A methionine in a surface loop is the landmark of this site on a Streptomyces Rid family hydrolase. It forms a hydrophobic patch with a neighbouring helical face, bordered by acidic side chains. The binder is an antibody Fv. All structures and binding effects described here are computed, and none has been measured.

Target: MAADRRRPAGTHAPPVTVRGWDLPACRRGDLAGQVAQALRNAAVGLAGAGASFADVLRLTFYVTQWSPEKIGDFMAGVEAVAEEIGLGIPMPPASLIGVDCLFEPDVLVEVEATAMVD

Starting design: VH: QVQLVQSGAEVKKPGSSVKVSCKASGGTFGYLAISWVRQAPGQGLEWMGGINRLFGIINYAQKFQGRVTITADESTSTAYMELSSLRSEDTAVYYCAREGLSETDGRLRNTFGLAIWGQGTTVTVSS VL: QSALTQPASVSASPGQSITISCTGTSSDVRYLLFVSWYQQHPGKAPKLLIFDVNKRPSGVSHRFSGSKSGNTASLTISGLQAEDEADYYCSSSSVFYPPVFGTGTKVTVL

Structure prediction before any mutation:
């Protein structure tokens, strides 16, 4: 192959952003379960883009009707799935943002992951 | 069972620095927060700073901002606290401590309490 | 730096019950979300007695109980014993940040 189809040396591909949330309503009212499934779905999206959680530079979590009492359920969801999806320690820079609602009334959390694909 | 083992006692002169280590034995730190807490003779517990491992951030108490540095080496499961520009009032026992996990509703949950403490490191600052 | 006030000391006779208060400021409703209590004997590291307001770690006696009402958390020690003579600290954490410690209470068994 005479031409290299890869990026020119010394440049980076643009970052990719994937999103995850729990579309099935089988975890209605279960923030911990929805956080875990949202992260699994983000991991699938990353894999489809040729990336993994090892490539993630930033995470953003949008949680409906946020209150401090929900942090325990949120963390339980992350911890339950972290090893499975290869989420690093420490976690990439992350924000948790409270919102009034998301796309579907039963969706309690949406995760957004931004990764650098080489 | 995870244990936290700290480095030994130190005697320091004013103006110098001290670096205390805290090694996790029998496990790792995981996503659990690590805190550094000191106690001067006859005084209460005073939080100095810590690592929020869920979000990967380090926070320092305002009183120590600019003098304290907290780091961790994941390959050795060791956390460090360095306090610079030592004064006599920095004479204290310095503890590292980690949050715990407890089963609730069939899930392991962060206790948000410091369940595991190191044995403490006595730092004496005198001329 | 301490936003959590405790009585300086409490004393009682063996077999009695005592309650230690831990009061946050009314202007910061985030305090007392995840309340912990620690016991510290002289020369020893603190030991976690209570977490999440009222939960006991494995191995902690049922004589220790916790509660919360408004801006005040309480630790109750029932059936006071000689080994309960120690310093007791409350602590509270807020979202994302480590604990704020109370001022401490010395418990004396008479």
């Amino acid at each position: 192959m005479a031409a290299d189809r890869r990026r020119p040396a010394g440049t980076h591909a643009p970052p990719v952003t994937v999103r995850g949330w729990d579309l099935p309503a089988c975890r209605r009212g279960d923030l911990a379960g929805q956080v875990a499934q949202a992260l699994r779905n983000a991991a699938v999206g990353l894999a489809g883009a040729g990336a993994s959680f090892a490539d993630v530079l930033r995470l953003t979590f949008y949680v409906t009707q946020w209150s401090p009492e929900k942090i325990g359920d949120f963390m339980a969801g992350v911890e339950a799935v972290a090893e499975e999806i290869g989420l690093g320690i420490p976690m990439p820079p992350a924000s948790l943002i409270g919102v009034d609602c998301l796309f579907e009334p039963d969706v309690l959390v949406e995760v957004e992951a931004t990764a650098m694909v080489d | 069972q995870v244990q936290l083992v700290q480095s030994g006692a130190e005697v320091k002169k004013p103006g110098s620095s001290v670096k205390v280590s805290c090694k996790a034995s029998g496990g790792t730190f995981g996503y659990l927060a690590i805190s550094w807490v000191r106690q001067a003779p006859g005084q209460g517990l005073e939080w100095m700073g810590g690592i929020n491992r869920l979000f990967g951030i380090i926070n320092y108490a305002q009183k120590f901002q600019g003098r304290v540095t907290i780091t961790a080496d994941e390959s050795t499961s060791t956390a460090y606290m360095e306090l610079s520009s030592l004064r006599s009032e920095d004479t204290a026992v310095y503890y590292c401590a980690r949050e715990g996990l407890s089963e609730t509703d069939g899930r392991l949950r962060n206790t948000f309490g410091l369940a595991i403490w190191g044995q403490g490191t006595t730092v004496t600052v005198s001329s | 730096q301490s936003a959590l006030t405790q009585p300086a000391s409490v004393s009682a006779s063996p077999g009695q019950s005592i309650t230690i208060s831990c009061t946050g400021t009314s202007s910061d409703v985030r305090y007392l979300l995840f309340v912990s209590w620690y016991q510290q004997h002289p020369g020893k590291a603190p030991k976690l007695l209570i977490f999440d307001v009222n939960k006991r770690p494995s191995g902690v006696s049922h004589r220790f109980s916790g509660s919360k009402s408004g801006n005040t958390a309480s630790l109750t020690i029932s059936g006071l014993q000689a080994e309960d003579e120690a310093d007791y600290y409350c602590s509270s954490s807020s979202v994302f940040y480590p604990p704020v410690f109370g001022t401490g209470t010395k418990v004396t068994v008479l």

Heavy and light chain residues carry the prefixes H: and L:, and unprefixed residues belong to the target. Numbering runs sequentially along each chain.

At the start, the landmark M91 is surrounded by H:Y31 of CDR-H1 and by H:L54 and H:F55 of CDR-H2. In CDR-H3, H:R107 and H:R109 form salt bridges with D30 and D73, while H:N110 and H:F112 lie against M75. The light chain covers P68, E69 and I71 with L:L33, L:F34 and L:V95.

The first design combines H:L108->K in CDR-H3 with L:F34->Y in CDR-L1, and it outperforms the start in silico. The leucine grazes A76 and E79, the lysine only A76, and either ring rests on I71. Positive charge may suit this acidic neighbourhood, but no new bond explains the gain. This becomes the working design.

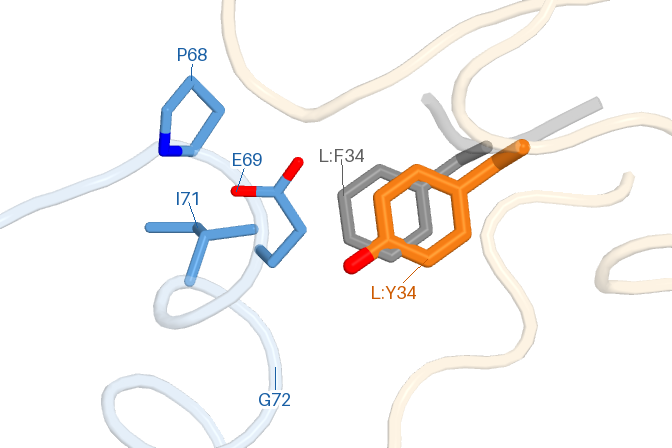
L:F34->Y beside P68, E69, I71 and G72, with the old side chain gray, the new one orange and target residues blue. Each close-up shows one of several predicted models, with close polar atoms joined by dashes; some don't hold up in repeat predictions, and the text doesn't count them.

With H:R53->I, H:G56->L, H:R109->I and L:Y34->P, the design ranks far worse, and no reliable binding mode emerges. Isoleucine cannot keep the salt bridge to D73, and proline removes the ring that covers I71. The two CDR-H2 positions only brush the loop around P90 beforehand. Any of the four mutations could be responsible, and none is kept.

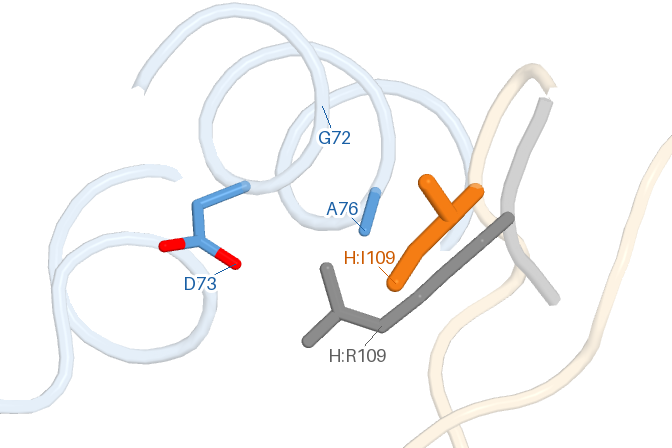
H:R109->I near G72, D73 and A76, with the variant laid onto the earlier pose.

Two tyrosines in CDR-H2, H:N52->Y and H:F55->Y, are predicted to destabilize the complex greatly. H:Y52 gains only a glancing contact with M75. H:Y55 keeps M91, leaves A94 for M75, V78 and E79, and hydrogen bonds to the M75 backbone. Meanwhile H:Y31 loses V78, E79 and its bond to the G88 backbone. Two large rings so close together may crowd the site, and the working design stands.

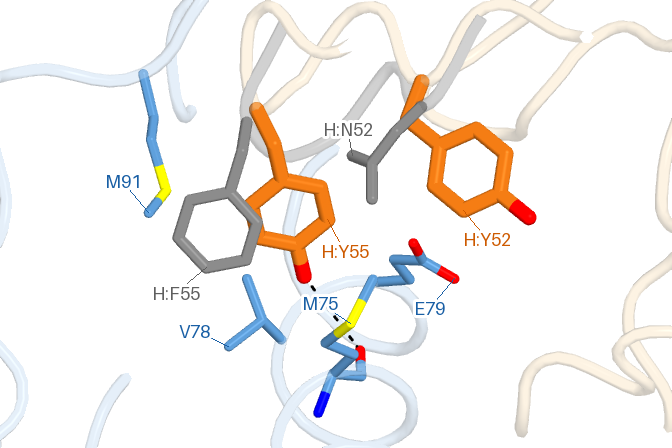
H:F55->Y and H:N52->Y with M75, V78, E79 and M91, the old binder laid onto the new pose.

Pairing H:N110->L with L:L33->Y makes predicted binding much weaker. The asparagine lies against M75, and the light chain leucine skims P68 and E69. Leucine might seem a natural partner for methionine, yet the variant cannot be placed with confidence, so the cause is unresolved. Both mutations are dropped.

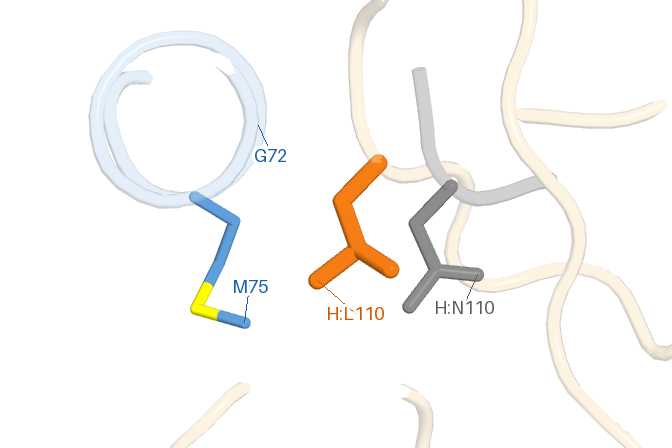
H:N110->L next to G72 and M75.

The combination of H:L32->Q, H:F55->Y, L:Y34->F and L:F96->G is expected to enhance affinity. In CDR-H1, glutamine turns a faint contact with E79 into a hydrogen bond, a sensible match for a carboxylate. H:Y55 sits against M75 and M91, the restored L:F34 stays on I71, and position L:96 makes no lasting contact either way. Framework residue H:E74 reaches I89 and L:V95 gains P68, although H:Y31 gives up V78 and its bonds to the L87 and G88 backbone.

No single mutation can take the credit. H:Y55 is evidently acceptable here, which suggests that the earlier trouble came from H:Y52 or from the pairing. All four mutations enter the working design.

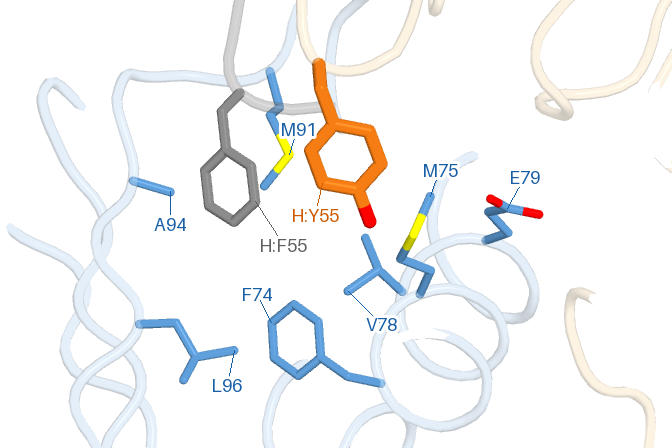
H:F55->Y among F74, M75, V78, E79 and M91.

A design carrying H:Q32->E and L:L33->Y underperforms badly in silico and has no dependable pose. Glutamate replaces the hydrogen bond donor to E79 with a charge that should repel it. Tyrosine may also be too bulky for the place leucine holds against P68 and E69. The working design is unchanged.

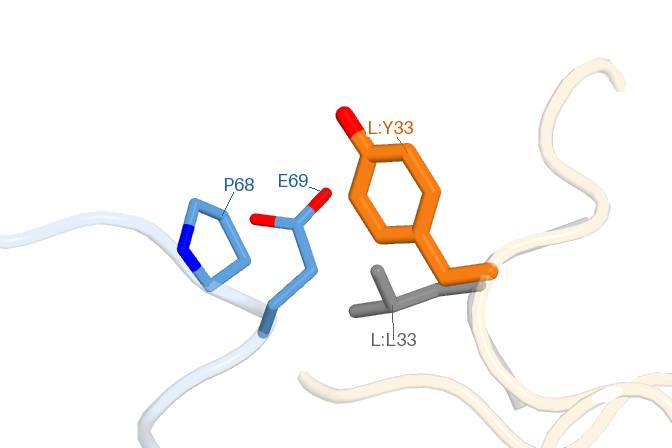
L:L33->Y by P68 and E69, with the variant laid onto the earlier pose.

H:Y31->H together with H:R109->N is expected to reduce affinity sharply. The tyrosine spans E79, A82 and I89, which the smaller, more polar histidine probably covers less well. Asparagine has neither the reach nor the charge of the arginine paired with D73. The variant's placement is too uncertain to show new contacts, and it is set aside.

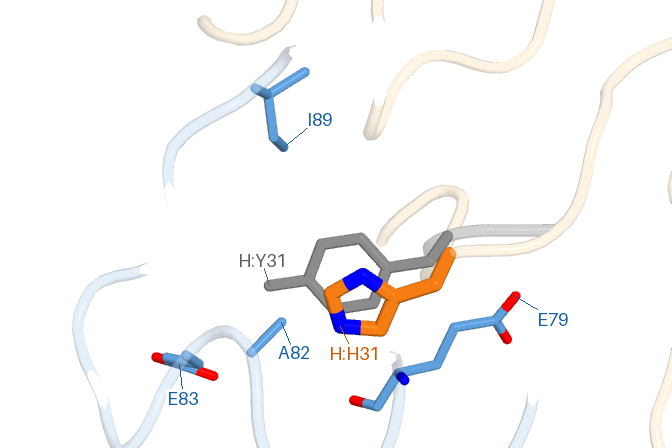
H:Y31->H near E79, A82, E83 and I89, with the variant laid onto the earlier pose.

Introducing H:L54->R and L:F34->Y leaves the design ranking far worse, without a trustworthy pose. H:L54 rests on M91 and forms a backbone-to-backbone hydrogen bond with it. Since L:Y34 was tolerated in the first design, the likelier problem is a charged arginine in a hydrophobic patch. Neither mutation is retained.

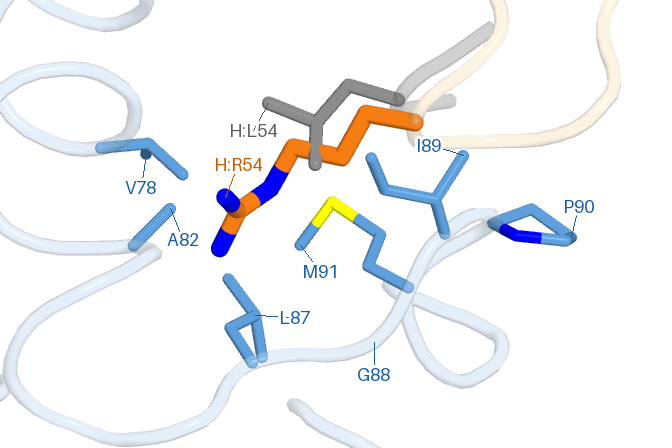
H:L54->R near V78, I89, P90 and M91, with the variant laid onto the earlier pose.

Predicted binding is much weaker with H:G56->E, H:L101->R, H:R107->S and L:F34->W, and the antibody docks differently. Serine loses the salt bridge to D30 and merely grazes A54, while H:E56 and H:R101 lose their predecessors' light contacts with P90 and E79. The tryptophan leaves I71 for the stretch from P90 to A94, bonding to the M91 backbone. Those contacts belong to another binding mode and apparently do not make up for the losses, so the design is discarded.

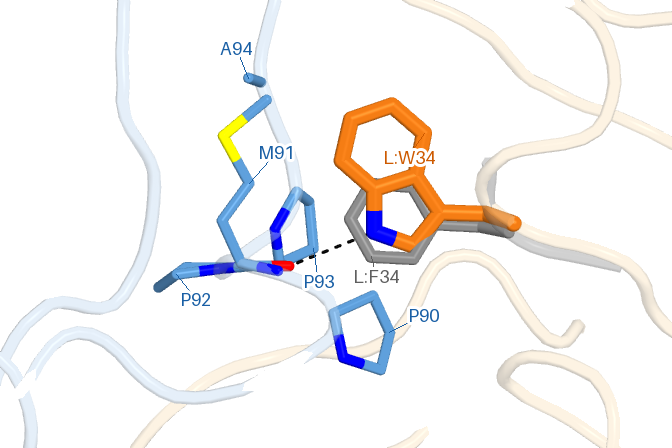
L:F34->W against P90, M91, P92, P93 and A94, the old binder laid onto the new pose.

Replacing two light chain prolines, L:P57->A in CDR-L2 and L:P99->Y in CDR-L3, is predicted to stabilize the complex greatly. Neither position touches the target consistently before or after, so contacts do not explain the result. Removing proline's backbone constraint might alter loop shape or the pairing of the two chains. Both mutations join the working design.

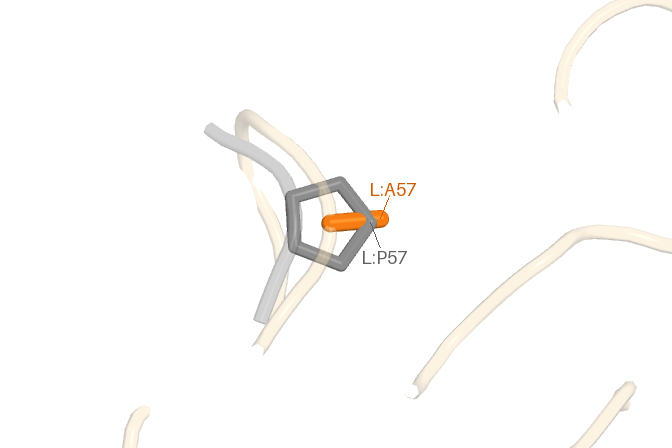
L:P57->A, with the old binder laid onto the new pose and no target residue close enough to draw.

With H:G56->D and H:R109->Q, the design falls far behind in silico and finds no convincing pose. Glutamine can donate hydrogen bonds but cannot form the salt bridge to D73. Aspartate adds bulk and charge near P90, where the backbone may need glycine's flexibility. Both are left behind.

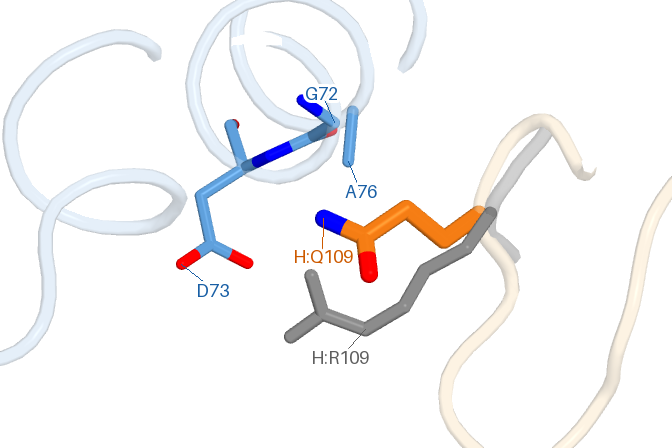
H:R109->Q near G72, D73 and A76, with the variant laid onto the earlier pose.

H:Y31->G and H:Y55->D are together expected to reduce affinity severely. Glycine leaves no side chain to cover E79, A82 and I89. By now H:Y55 lies across M75, V78 and M91 and hydrogen bonds to E79, so aspartate would strip that cover and bring like charges together. No credible pose results, and both tyrosines stay.

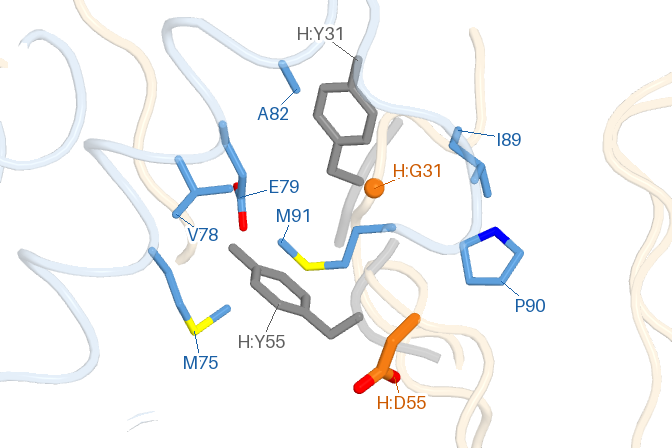
H:Y55->D and H:Y31->G near M75, V78, E79, I89 and M91, with the variant laid onto the earlier pose.

At the same positions, H:Y31->S and H:Y55->F rank worse, though by a smaller margin. Serine hydrogen bonds to E79 and keeps I89 but loses A82. Phenylalanine, lacking the hydroxyl that binds E79, trades M75 and V78 for F74 and A94 while staying on M91. H:E74 also loses I89, although H:L54, H:R109 and H:N110 gain contacts. The remaining ring and the serine's bond may limit the damage, but the working design is kept.

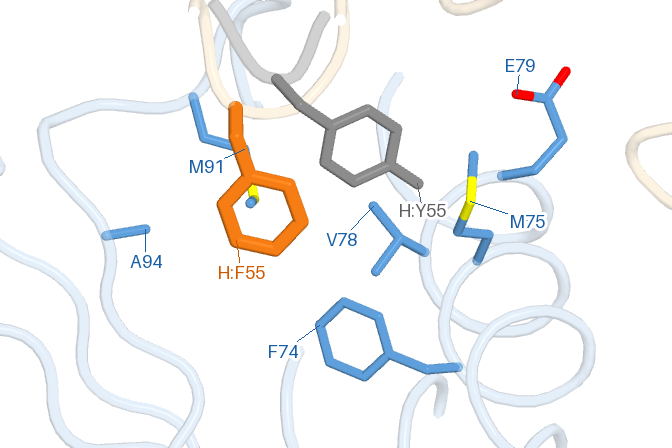
H:Y55->F among F74, M75, V78, E79, M91 and A94.

Combining H:Y31->N with L:L33->Y gives far weaker predicted binding, and the pose shifts. Asparagine retains E79 but not A82 or I89, and H:E74 also leaves I89. L:Y33 holds P68 but loses E69. Both ends of the interface seem to fit less well, and neither mutation is adopted.

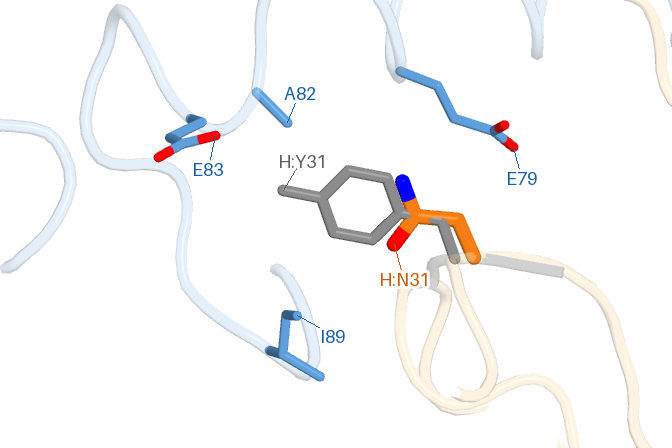
H:Y31->N beside E79, A82, E83 and I89.

The best design overall is the one produced by the two proline replacements. It carries H:L32->Q, H:F55->Y, H:L108->K, L:P57->A, L:F96->G and L:P99->Y, ranks far better than the start, and has a confidently predicted interface.

Final design: VH: QVQLVQSGAEVKKPGSSVKVSCKASGGTFGYQAISWVRQAPGQGLEWMGGINRLYGIINYAQKFQGRVTITADESTSTAYMELSSLRSEDTAVYYCAREGLSETDGRKRNTFGLAIWGQGTTVTVSS VL: QSALTQPASVSASPGQSITISCTGTSSDVRYLLFVSWYQQHPGKAPKLLIFDVNKRASGVSHRFSGSKSGNTASLTISGLQAEDEADYYCSSSSVGYPYVFGTGTKVTVL

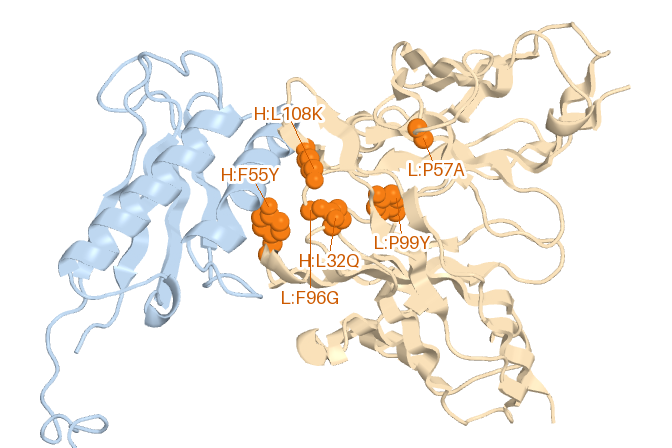
The whole final complex, with the target pale blue, the binder pale orange and side chains that differ from the start as orange spheres.

The predictions favor hydrophobic cover in the middle of this site and polar partners for its acidic rim, although every design changes several residues and single preferences remain inferences. The core wants tyrosine at H:31 across E79, A82 and I89, leucine at H:54 with its backbone bonded to M91, and H:F112 against G72 and M75. An aromatic at H:55 covers M91, and tyrosine there can also bond to E79. Arginines at H:107 and H:109 answer D30 and D73. On the light chain, phenylalanine or tyrosine at L:34 and valine at L:95 suit I71, with leucine at L:33 against P68 and E69. Positions away from the contacts, such as L:57 and L:99, also deserve attention.

The predictions argue against shrinking H:Y31, removing either salt bridge arginine, putting acids near E79 or charge at H:54, replacing H:G56, and adding tyrosine at H:52 or L:33.